Engineer: The target is a SnoaL-like domain-containing protein from Bacteroidota.

Target sequence: MNNNQQVIERFYNAFQQLDYATMQDCYSDDIIFSDPVFGLLKGEEAKAMWEMLCKNARDFKLTYSNIELLDEEYATCKWTASYIFSKTGNKVENKIKAYMRFRDGKIIEHSDAFRLSTWLSQAMGWKGVLFGWTGFMKKAVQKNARKSLDAFMNKKG

Starting minibinder sequence: MSKFNEEDLKFARTVIKLMYRNGASEEEKNLVRKFLLSQGVSKERIDEMFEYAEEHADDENDEEEEEVIELFVEVLKKSFFAFLQ

Predicted starting complex, target first:
Amino acid sequence: MNNNQQVIERFYNAFQQLDYATMQDCYSDDIIFSDPVFGLLKGEEAKAMWEMLCKNARDFKLTYSNIELLDEEYATCKWTASYIFSKTGNKVENKIKAYMRFRDGKIIEHSDAFRLSTWLSQAMGWKGVLFGWTGFMKKAVQKNARKSLDAFMNKKG
Amino acid sequence: MSKFNEEDLKFARTVIKLMYRNGASEEEKNLVRKFLLSQGVSKERIDEMFEYAEEHADDENDEEEEEVIELFVEVLKKSFFAFLQ
């Protein structure tokens, strides 16, 4: 029996409390992370990304469910981030499926999947649908996210 | 009947202009065409919008286009900090 379910629960319970230090402790130092917003992040970049998100969070709510241990190395989990998008006042429920790979009780690979177009549609209505179908929008999202992360890492001591 | 007023159509046309400017694939452009059709915009109007956007893709932005771009930039900033305000 492995403890990978407990690691997932520890990670998301910490995220609910914006406890980025515990989230980072769930990660291997060689973590490989990816999602539609940041693209590919490795090691300290991935850890810093969670710290930045937790420090910038306002009115954040998270639920998680459906932890599935696919085998001794791989698991999935579904989670939902809920908030109000301030530009439009619209409620957003971003539904994410996490794919995680484990080694020695640490997460070594973590991929979050969600449809950027679905998020944009919730945040902006039909205008978000148009933006979400364009490849330049996806590239621009990653570029801006990467710039923000780099700035955050340069300021952190 | 289309749900879109003229401001909505100008917004959509500006997005199409940005698609041409940034080398969007035919598949991506076809998705936008199908969306506009599904919202009741006529094929003739959609063709006019795409022709205009392609012809003017490299023109300097007018005020309305700058507003669309500013919204786009703001959405990118807010989506990155999805937890902000």

Analyst: Every structure and outcome here comes from computational prediction, with nothing measured in an assay.

Engineer: The first variant puts phenylalanine in place of the binder's Val75, Leu76 and Gln85, and methionine in place of Leu84. In helix 4, Val75 touches target Trp119 and Met124, and Leu76 target Met137, Ala140 and Val141. In the tail, Leu84 meets target Asn56, while Gln85 makes little contact.

Analyst: It scores below the starting design, with no reliable pose. The rings may crowd the helix's contact face.

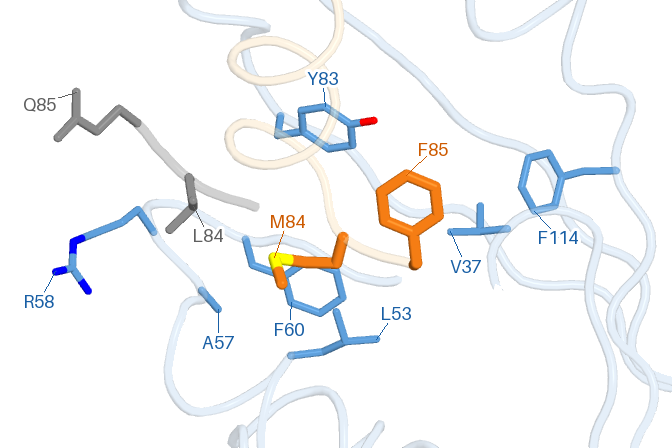
Methionine at 84 and phenylalanine at 85 near target Leu53, Arg58 and Phe60, with old side chains gray, new ones orange and target residues blue. Dashes in these pictures mark polar contacts in a single prediction; some don't hold up in repeat predictions, and the text doesn't count them.

Engineer: What about isoleucine in place of Leu18 and Val41, glycine in place of Phe80, and leucine in place of Ala82? Leu18 touches target Phe136, Phe80 target Phe38 and Met52, and Ala82 target Tyr83. Val41 has no lasting contact.

Analyst: The predicted effect is negative, and the placement is uncertain. Glycine may leave the tail too flexible, though no edit is isolated.

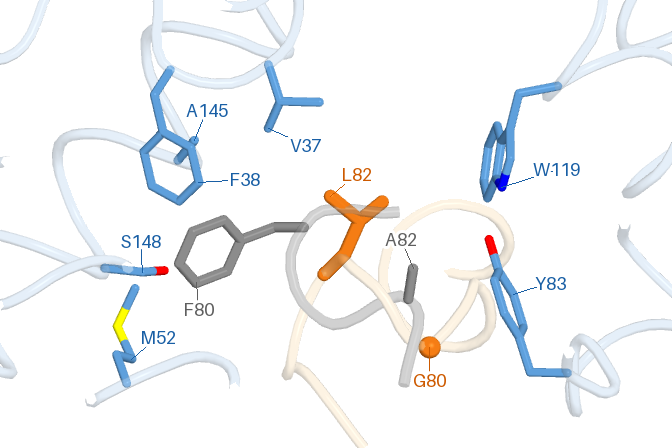
Glycine at 80 and leucine at 82, with target Phe38, Met52 and Tyr83.

Engineer: And serine in place of Asp8, phenylalanine in place of Lys78, and tyrosine in place of Phe83? Asp8 meets target Trp126, Lys78 hydrogen-bonds to target Ser86, and Phe83 sits among target Phe15, Leu53 and Phe60.

Analyst: This also scores below the start, without a dependable pose. Phenylalanine cannot make lysine's side-chain hydrogen bonds, which might contribute.

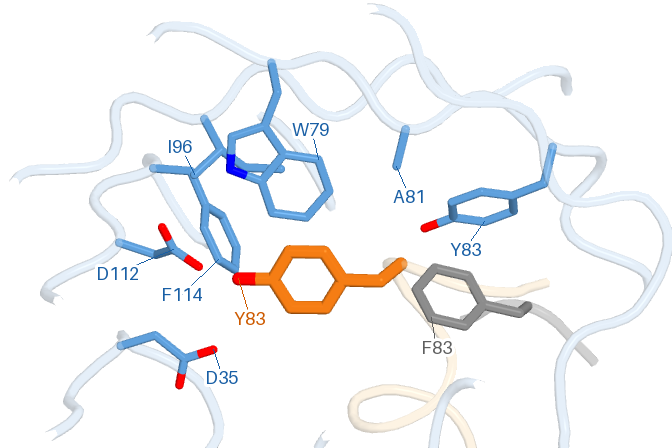
Tyrosine at 83, with target Asp35, Trp79 and Asp112.

Engineer: Next is glycine in place of Leu31, in helix 2 against target Trp133, and proline in place of Phe80, which lies on target Phe38, Met52, Ala145 and Ser148.

Analyst: The predicted effect is positive, making this the parent sequence, the one further edits build on. The pose shifts: Gly31 only grazes target Trp133, which binder Val32 now contacts, and Pro80 brushes target Leu53. Less bulk or a stiffer tail may allow a better fit.

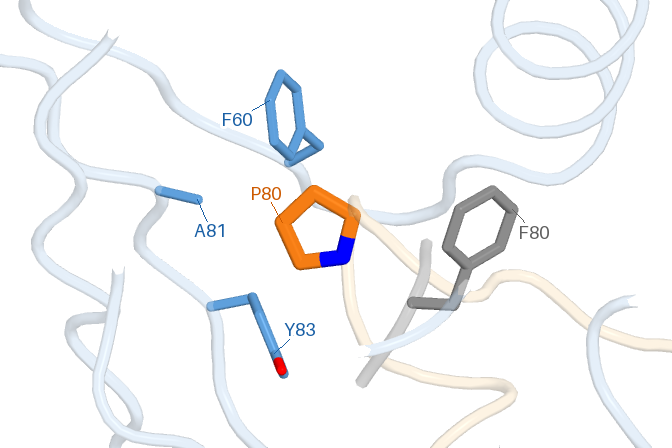
Proline at 80, with target Phe60, Ala81 and Tyr83.

Engineer: What does asparagine in place of Phe11 do? That helix 1 ring rests on target Trp126, Lys127 and Phe131.

Analyst: Alone, it scores far below the parent sequence, and no convincing pose remains. A small polar amide probably cannot cover this aromatic patch as the ring does.

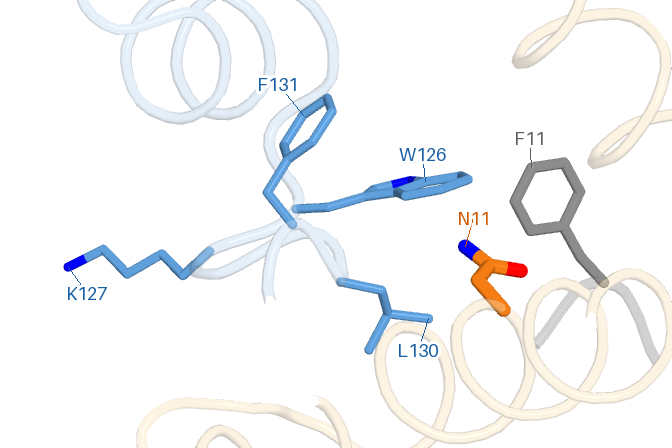
Asparagine at 11, with target Trp126, Lys127, Leu130 and Phe131.

Engineer: Consider phenylalanine in place of Met19, with threonine in place of Val75 and Phe83. Met19 touches target Thr134 and Phe136, Val75 target Phe85, Trp119 and Met124, and Phe83 now target Leu53.

Analyst: The predicted effect is negative, with the docking unresolved. Both threonines bring hydroxyls to nonpolar contacts, a possible cost.

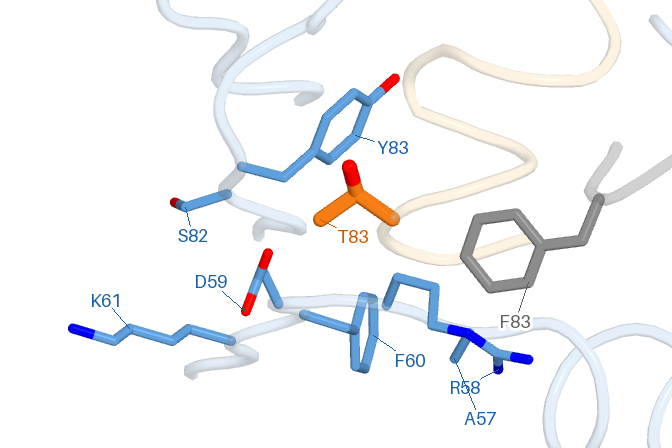
Threonine at 83, with target Ala57, Phe60 and Tyr83.

Engineer: How about glycine in place of Phe72, which reaches from helix 4 to target Leu120, Met124, Phe131, Met137 and Val141?

Analyst: It scores about level, and the parent sequence stays. Gly72 has only faint contact with target Phe131 and Met137. The ring appears dispensable, which its extensive packing would not suggest.

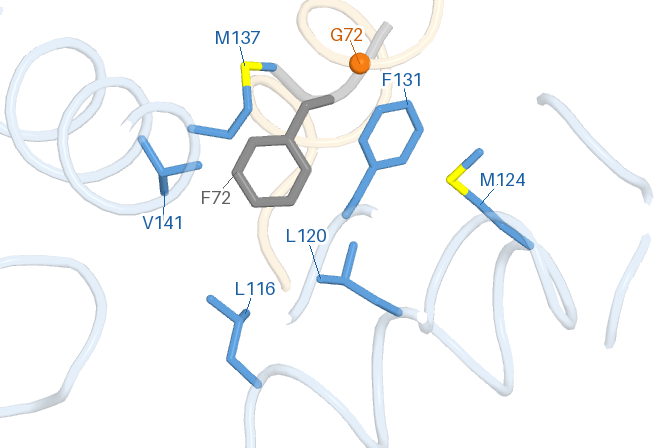
Glycine at 72, with target Leu120, Phe131 and Met137.

Engineer: Take lysine in place of Gly31, alanine in place of Val32, and tyrosine in place of Phe83. Gly31 skims target Trp133, Val32 contacts target Leu130 and Trp133, and Phe83 target Leu53.

Analyst: That falls below the parent sequence and yields no trustworthy pose. Alanine may cover the hydrophobic patch less well, but the edits cannot be separated.

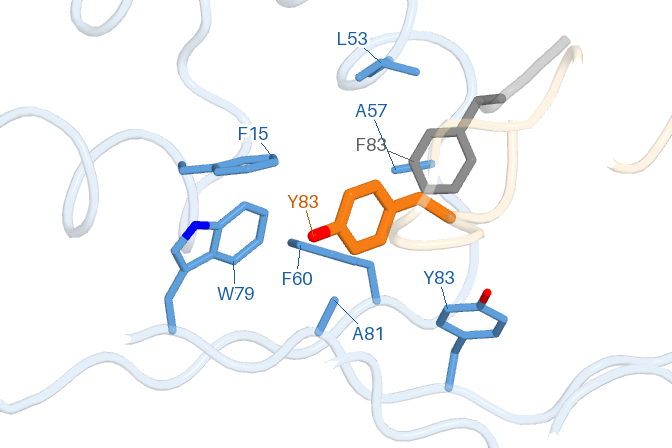
Tyrosine at 83, with target Phe15, Leu53 and Phe60.

Engineer: And phenylalanine in place of Leu18, beside target Phe136, with asparagine in place of Phe72, on the nonpolar patch around target Met137?

Analyst: The pair scores below the parent sequence. Phe18 still touches target Phe136, while Asn72 keeps only target Phe131. Since glycine is tolerated at 72, polarity there or bulk at 18 seems likelier to blame than lost packing.

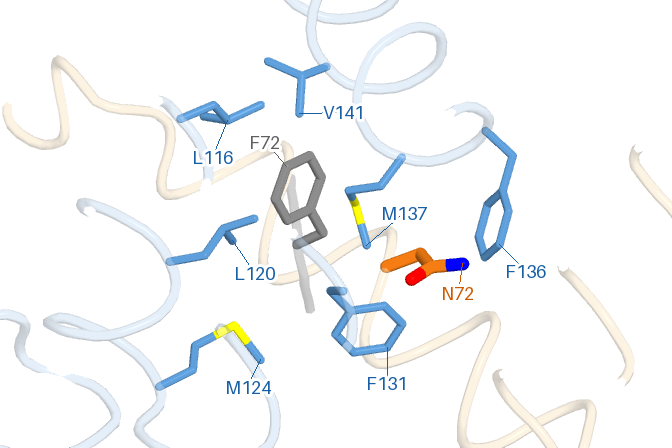
Asparagine at 72, with target Phe131, Phe136 and Met137.

Engineer: Now lysine in place of Phe4, tyrosine in place of Phe11, aspartate in place of Asn22, and arginine in place of Gly31. Both phenylalanines touch target Trp126, Asn22 meets target Phe136, and Gly31 lies near target Trp133.

Analyst: The predicted effect is negative, and the binder has no clear placement. Each edit adds charge or polarity beside target aromatics, which may be the trouble.

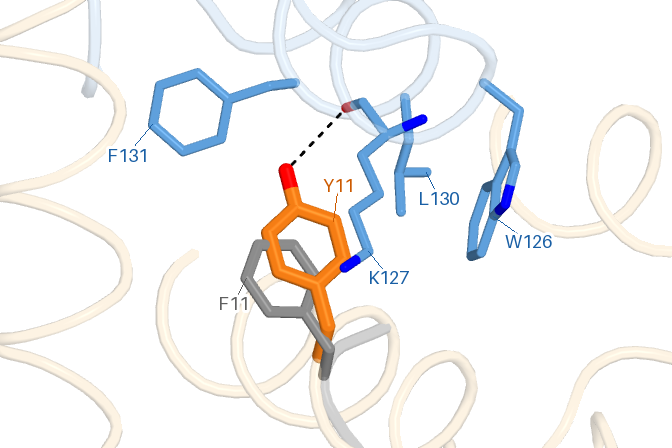
Tyrosine at 11, with target Trp126, Lys127 and Phe131.

Engineer: What of isoleucine in place of Glu28 and Phe72, and glutamate in place of Leu76 and Gln85? Glu28 hydrogen-bonds to the backbone of target Gly135, Phe72 and Leu76 both touch target Val141, and Gln85 has no stable partner.

Analyst: This lands far below the parent sequence, with no credible pose. Burying a charge at 76 and losing the hydrogen bond at 28 are both plausible causes.

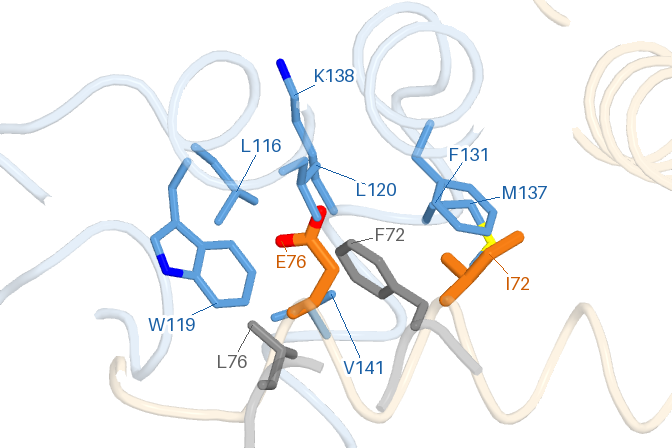
Isoleucine at 72 and glutamate at 76, with target Leu120, Met137 and Val141.

Engineer: Then there is glutamine in place of Asn22, and tyrosine in place of Phe81 and Phe83. Asn22 contacts target Phe136, Phe81 grazes target Leu53 and Asn94, and Phe83 rests on target Leu53.

Analyst: It scores above the parent sequence and replaces it. In a shifted pose, Tyr81 hydrogen-bonds to target Asp35 and Asp112 and packs against target Leu53, Trp79, Ile96 and Phe114. Gln22 and Tyr83 keep their partners. A hydroxyl-bearing ring suits a hydrophobic pocket containing acids, so Tyr81 is the likeliest contributor, though it is not tested alone.

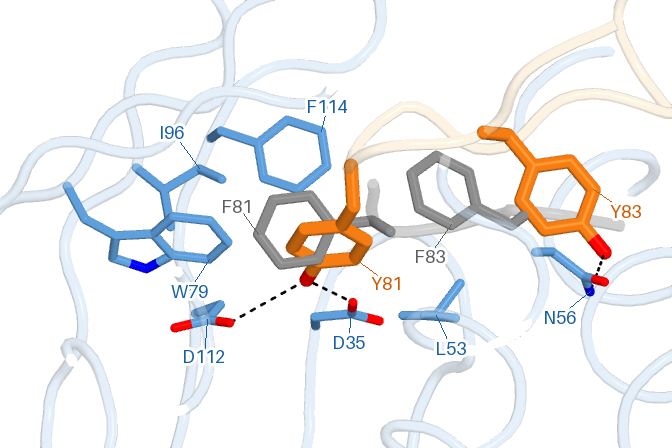
Tyrosines at 81 and 83, with target Asp35, Leu53, Trp79 and Asp112.

Engineer: What happens with valine in place of Leu71 and proline in place of Lys77? Leu71 spans target Lys87, Met124 and Phe131, while Lys77 brushes target Asn144.

Analyst: The predicted effect is strongly negative. Val71 reaches only target Phe131, and Pro77 makes just glancing contacts. Binder Leu76 loses its backbone hydrogen bond to target Asn144, and binder Lys78 leaves target Phe85. Proline may distort helix 4, and valine may be too short.

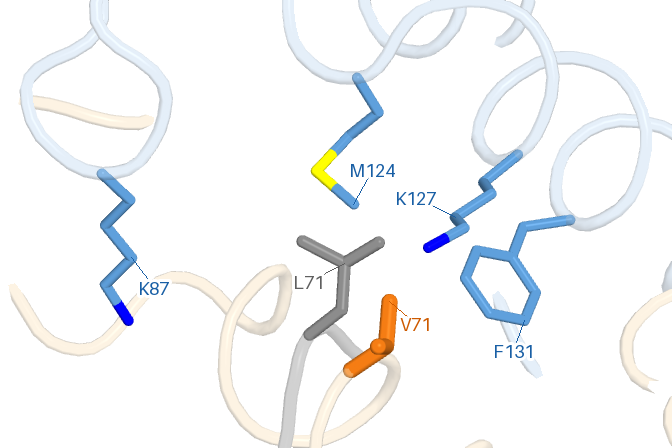
Valine at 71, with target Lys87, Met124 and Phe131.

Engineer: And asparagine in place of Glu28, which lies against target Trp133 and bonds to the backbone of target Gly135?

Analyst: The predicted effect is neutral, so the edit is not kept. Asn28 hydrogen-bonds to the backbone of target Trp133 instead, suggesting that a polar group is enough without the charge.

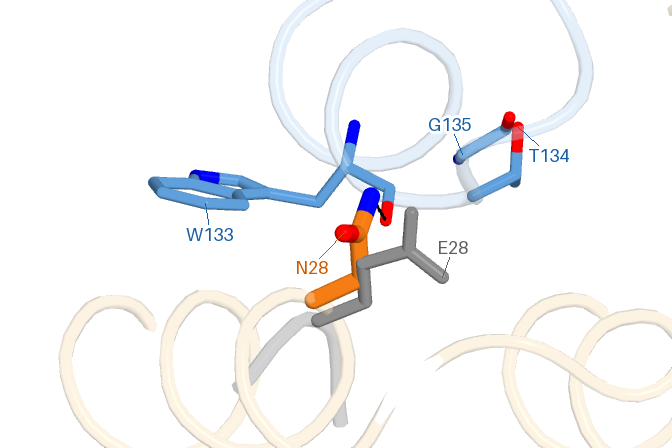
Asparagine at 28, with target Trp133, Thr134 and Gly135.

Engineer: Another variant has aspartate in place of Glu74, isoleucine in place of Leu76, glycine in place of Ser79, and glutamine in place of Ala82. Glu74 grazes target Lys87, Leu76 touches target Ala140, Val141 and Asn144, Ser79 makes a backbone hydrogen bond to target Tyr83, and Ala82 meets target Phe60.

Analyst: The predicted effect is positive, and all four carry forward. Gln82 hydrogen-bonds to the backbone of target Ile84 and Ser86, Ile76 touches target Ala140, and Asp74 and Gly79 make only light contact. Binder Pro80 gains target Leu116, and Tyr81 target Phe38. The tail may settle better, but the credit belongs to the set.

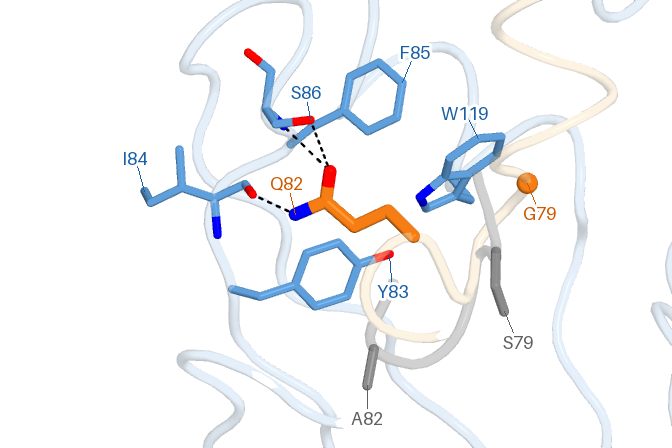
Glutamine at 82 and glycine at 79, with target Tyr83, Ile84, Phe85 and Ser86.

Engineer: Suppose isoleucine in place of Phe4, aspartate in place of Phe11, and methionine in place of Ile76 and Pro80? The phenylalanines share target Trp126, Ile76 meets target Ala140, and Pro80 nestles against target Val37, Phe114, Leu116 and Trp119.

Analyst: That scores far below the parent sequence, leaving the pose undetermined. It fits the earlier cost of losing the ring at 11, though the other edits may add to it.

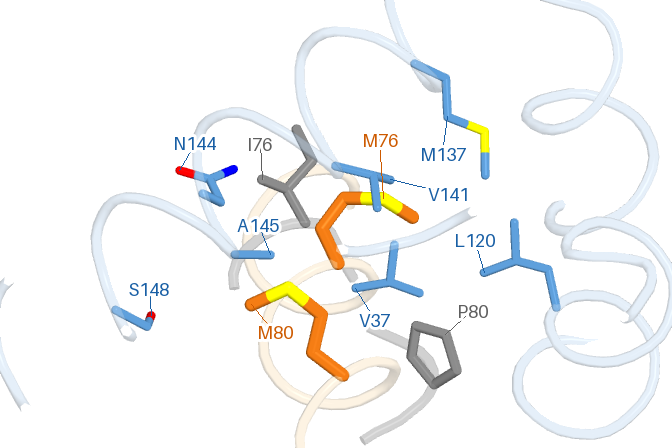
Methionines at 76 and 80, with target Val37, Met137 and Val141.

Engineer: What about methionine in place of Phe72, which now touches target Phe131, Phe136 and Met137?

Analyst: This single edit scores above the parent sequence and is adopted. Met72 has the same partners, so contacts alone don't explain the gain. A flexible nonpolar chain may fit more comfortably than a rigid ring.

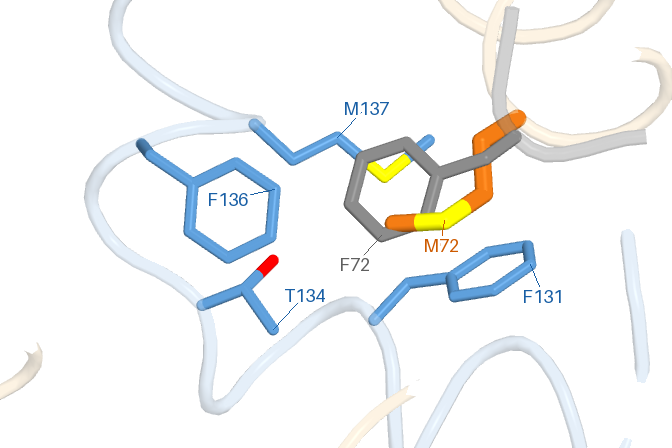
Methionine at 72, with target Phe131, Phe136 and Met137.

Engineer: And glutamate in place of Phe4, on target Trp126, with histidine in place of Met72, on target Phe131, Phe136 and Met137?

Analyst: The predicted effect is strongly negative, and no reliable pose emerges. Both edits bring polar groups to hydrophobic surfaces, and either could be responsible.

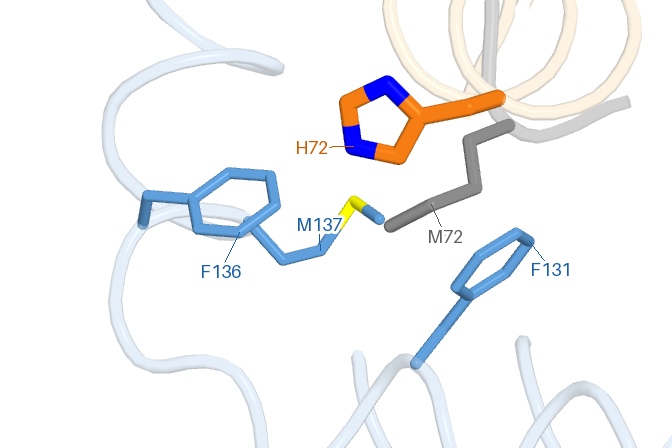
Histidine at 72, with target Phe131, Phe136 and Met137.

Engineer: Which design comes out best?

Analyst: The variant that introduces Met72. It scores far above the start, with a confidently predicted interface.

Final sequence: MSKFNEEDLKFARTVIKLMYRQGASEEEKNGVRKFLLSQGVSKERIDEMFEYAEEHADDENDEEEEEVIELMVDVIKKGPYQYLQ

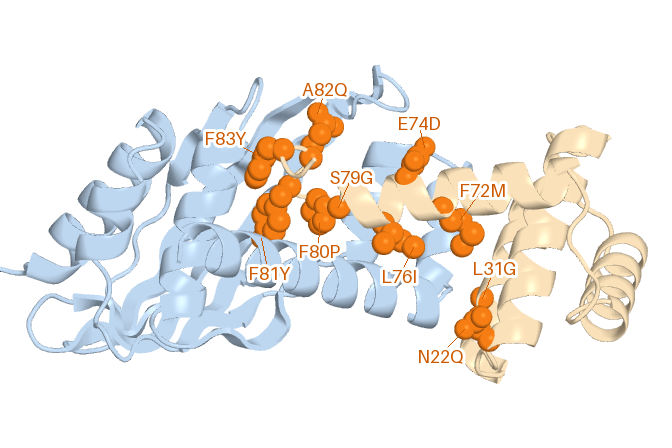
The final complex, with the target pale blue, the binder pale orange and side chains that differ from the start as orange spheres.

Engineer: What does this target want from a binder?

Analyst: The predictions favor nonpolar cover from target Trp126 to Phe136, supplied by binder Phe4, Phe11, Val15, Met19, Val32 and Phe35, with a polar residue at 28 bonding to the target's backbone. On helix 4 they favor aliphatic side chains at 71, 75 and 76 and methionine at 72, against target Trp119, Met124, Phe131 and Met137. In the tail, they favor proline at 80, Tyr81 bonding to target Asp35, and a ring at 83 near target Phe60.

Single edits support only the ring at 11, methionine at 72, and some tolerance at 28 and 72. The rest is inferred from combined edits and modelled contacts. The predictions argue against a small polar residue at 11 and, more tentatively, against charge at 4 or 76, polarity at 72, and proline within helix 4.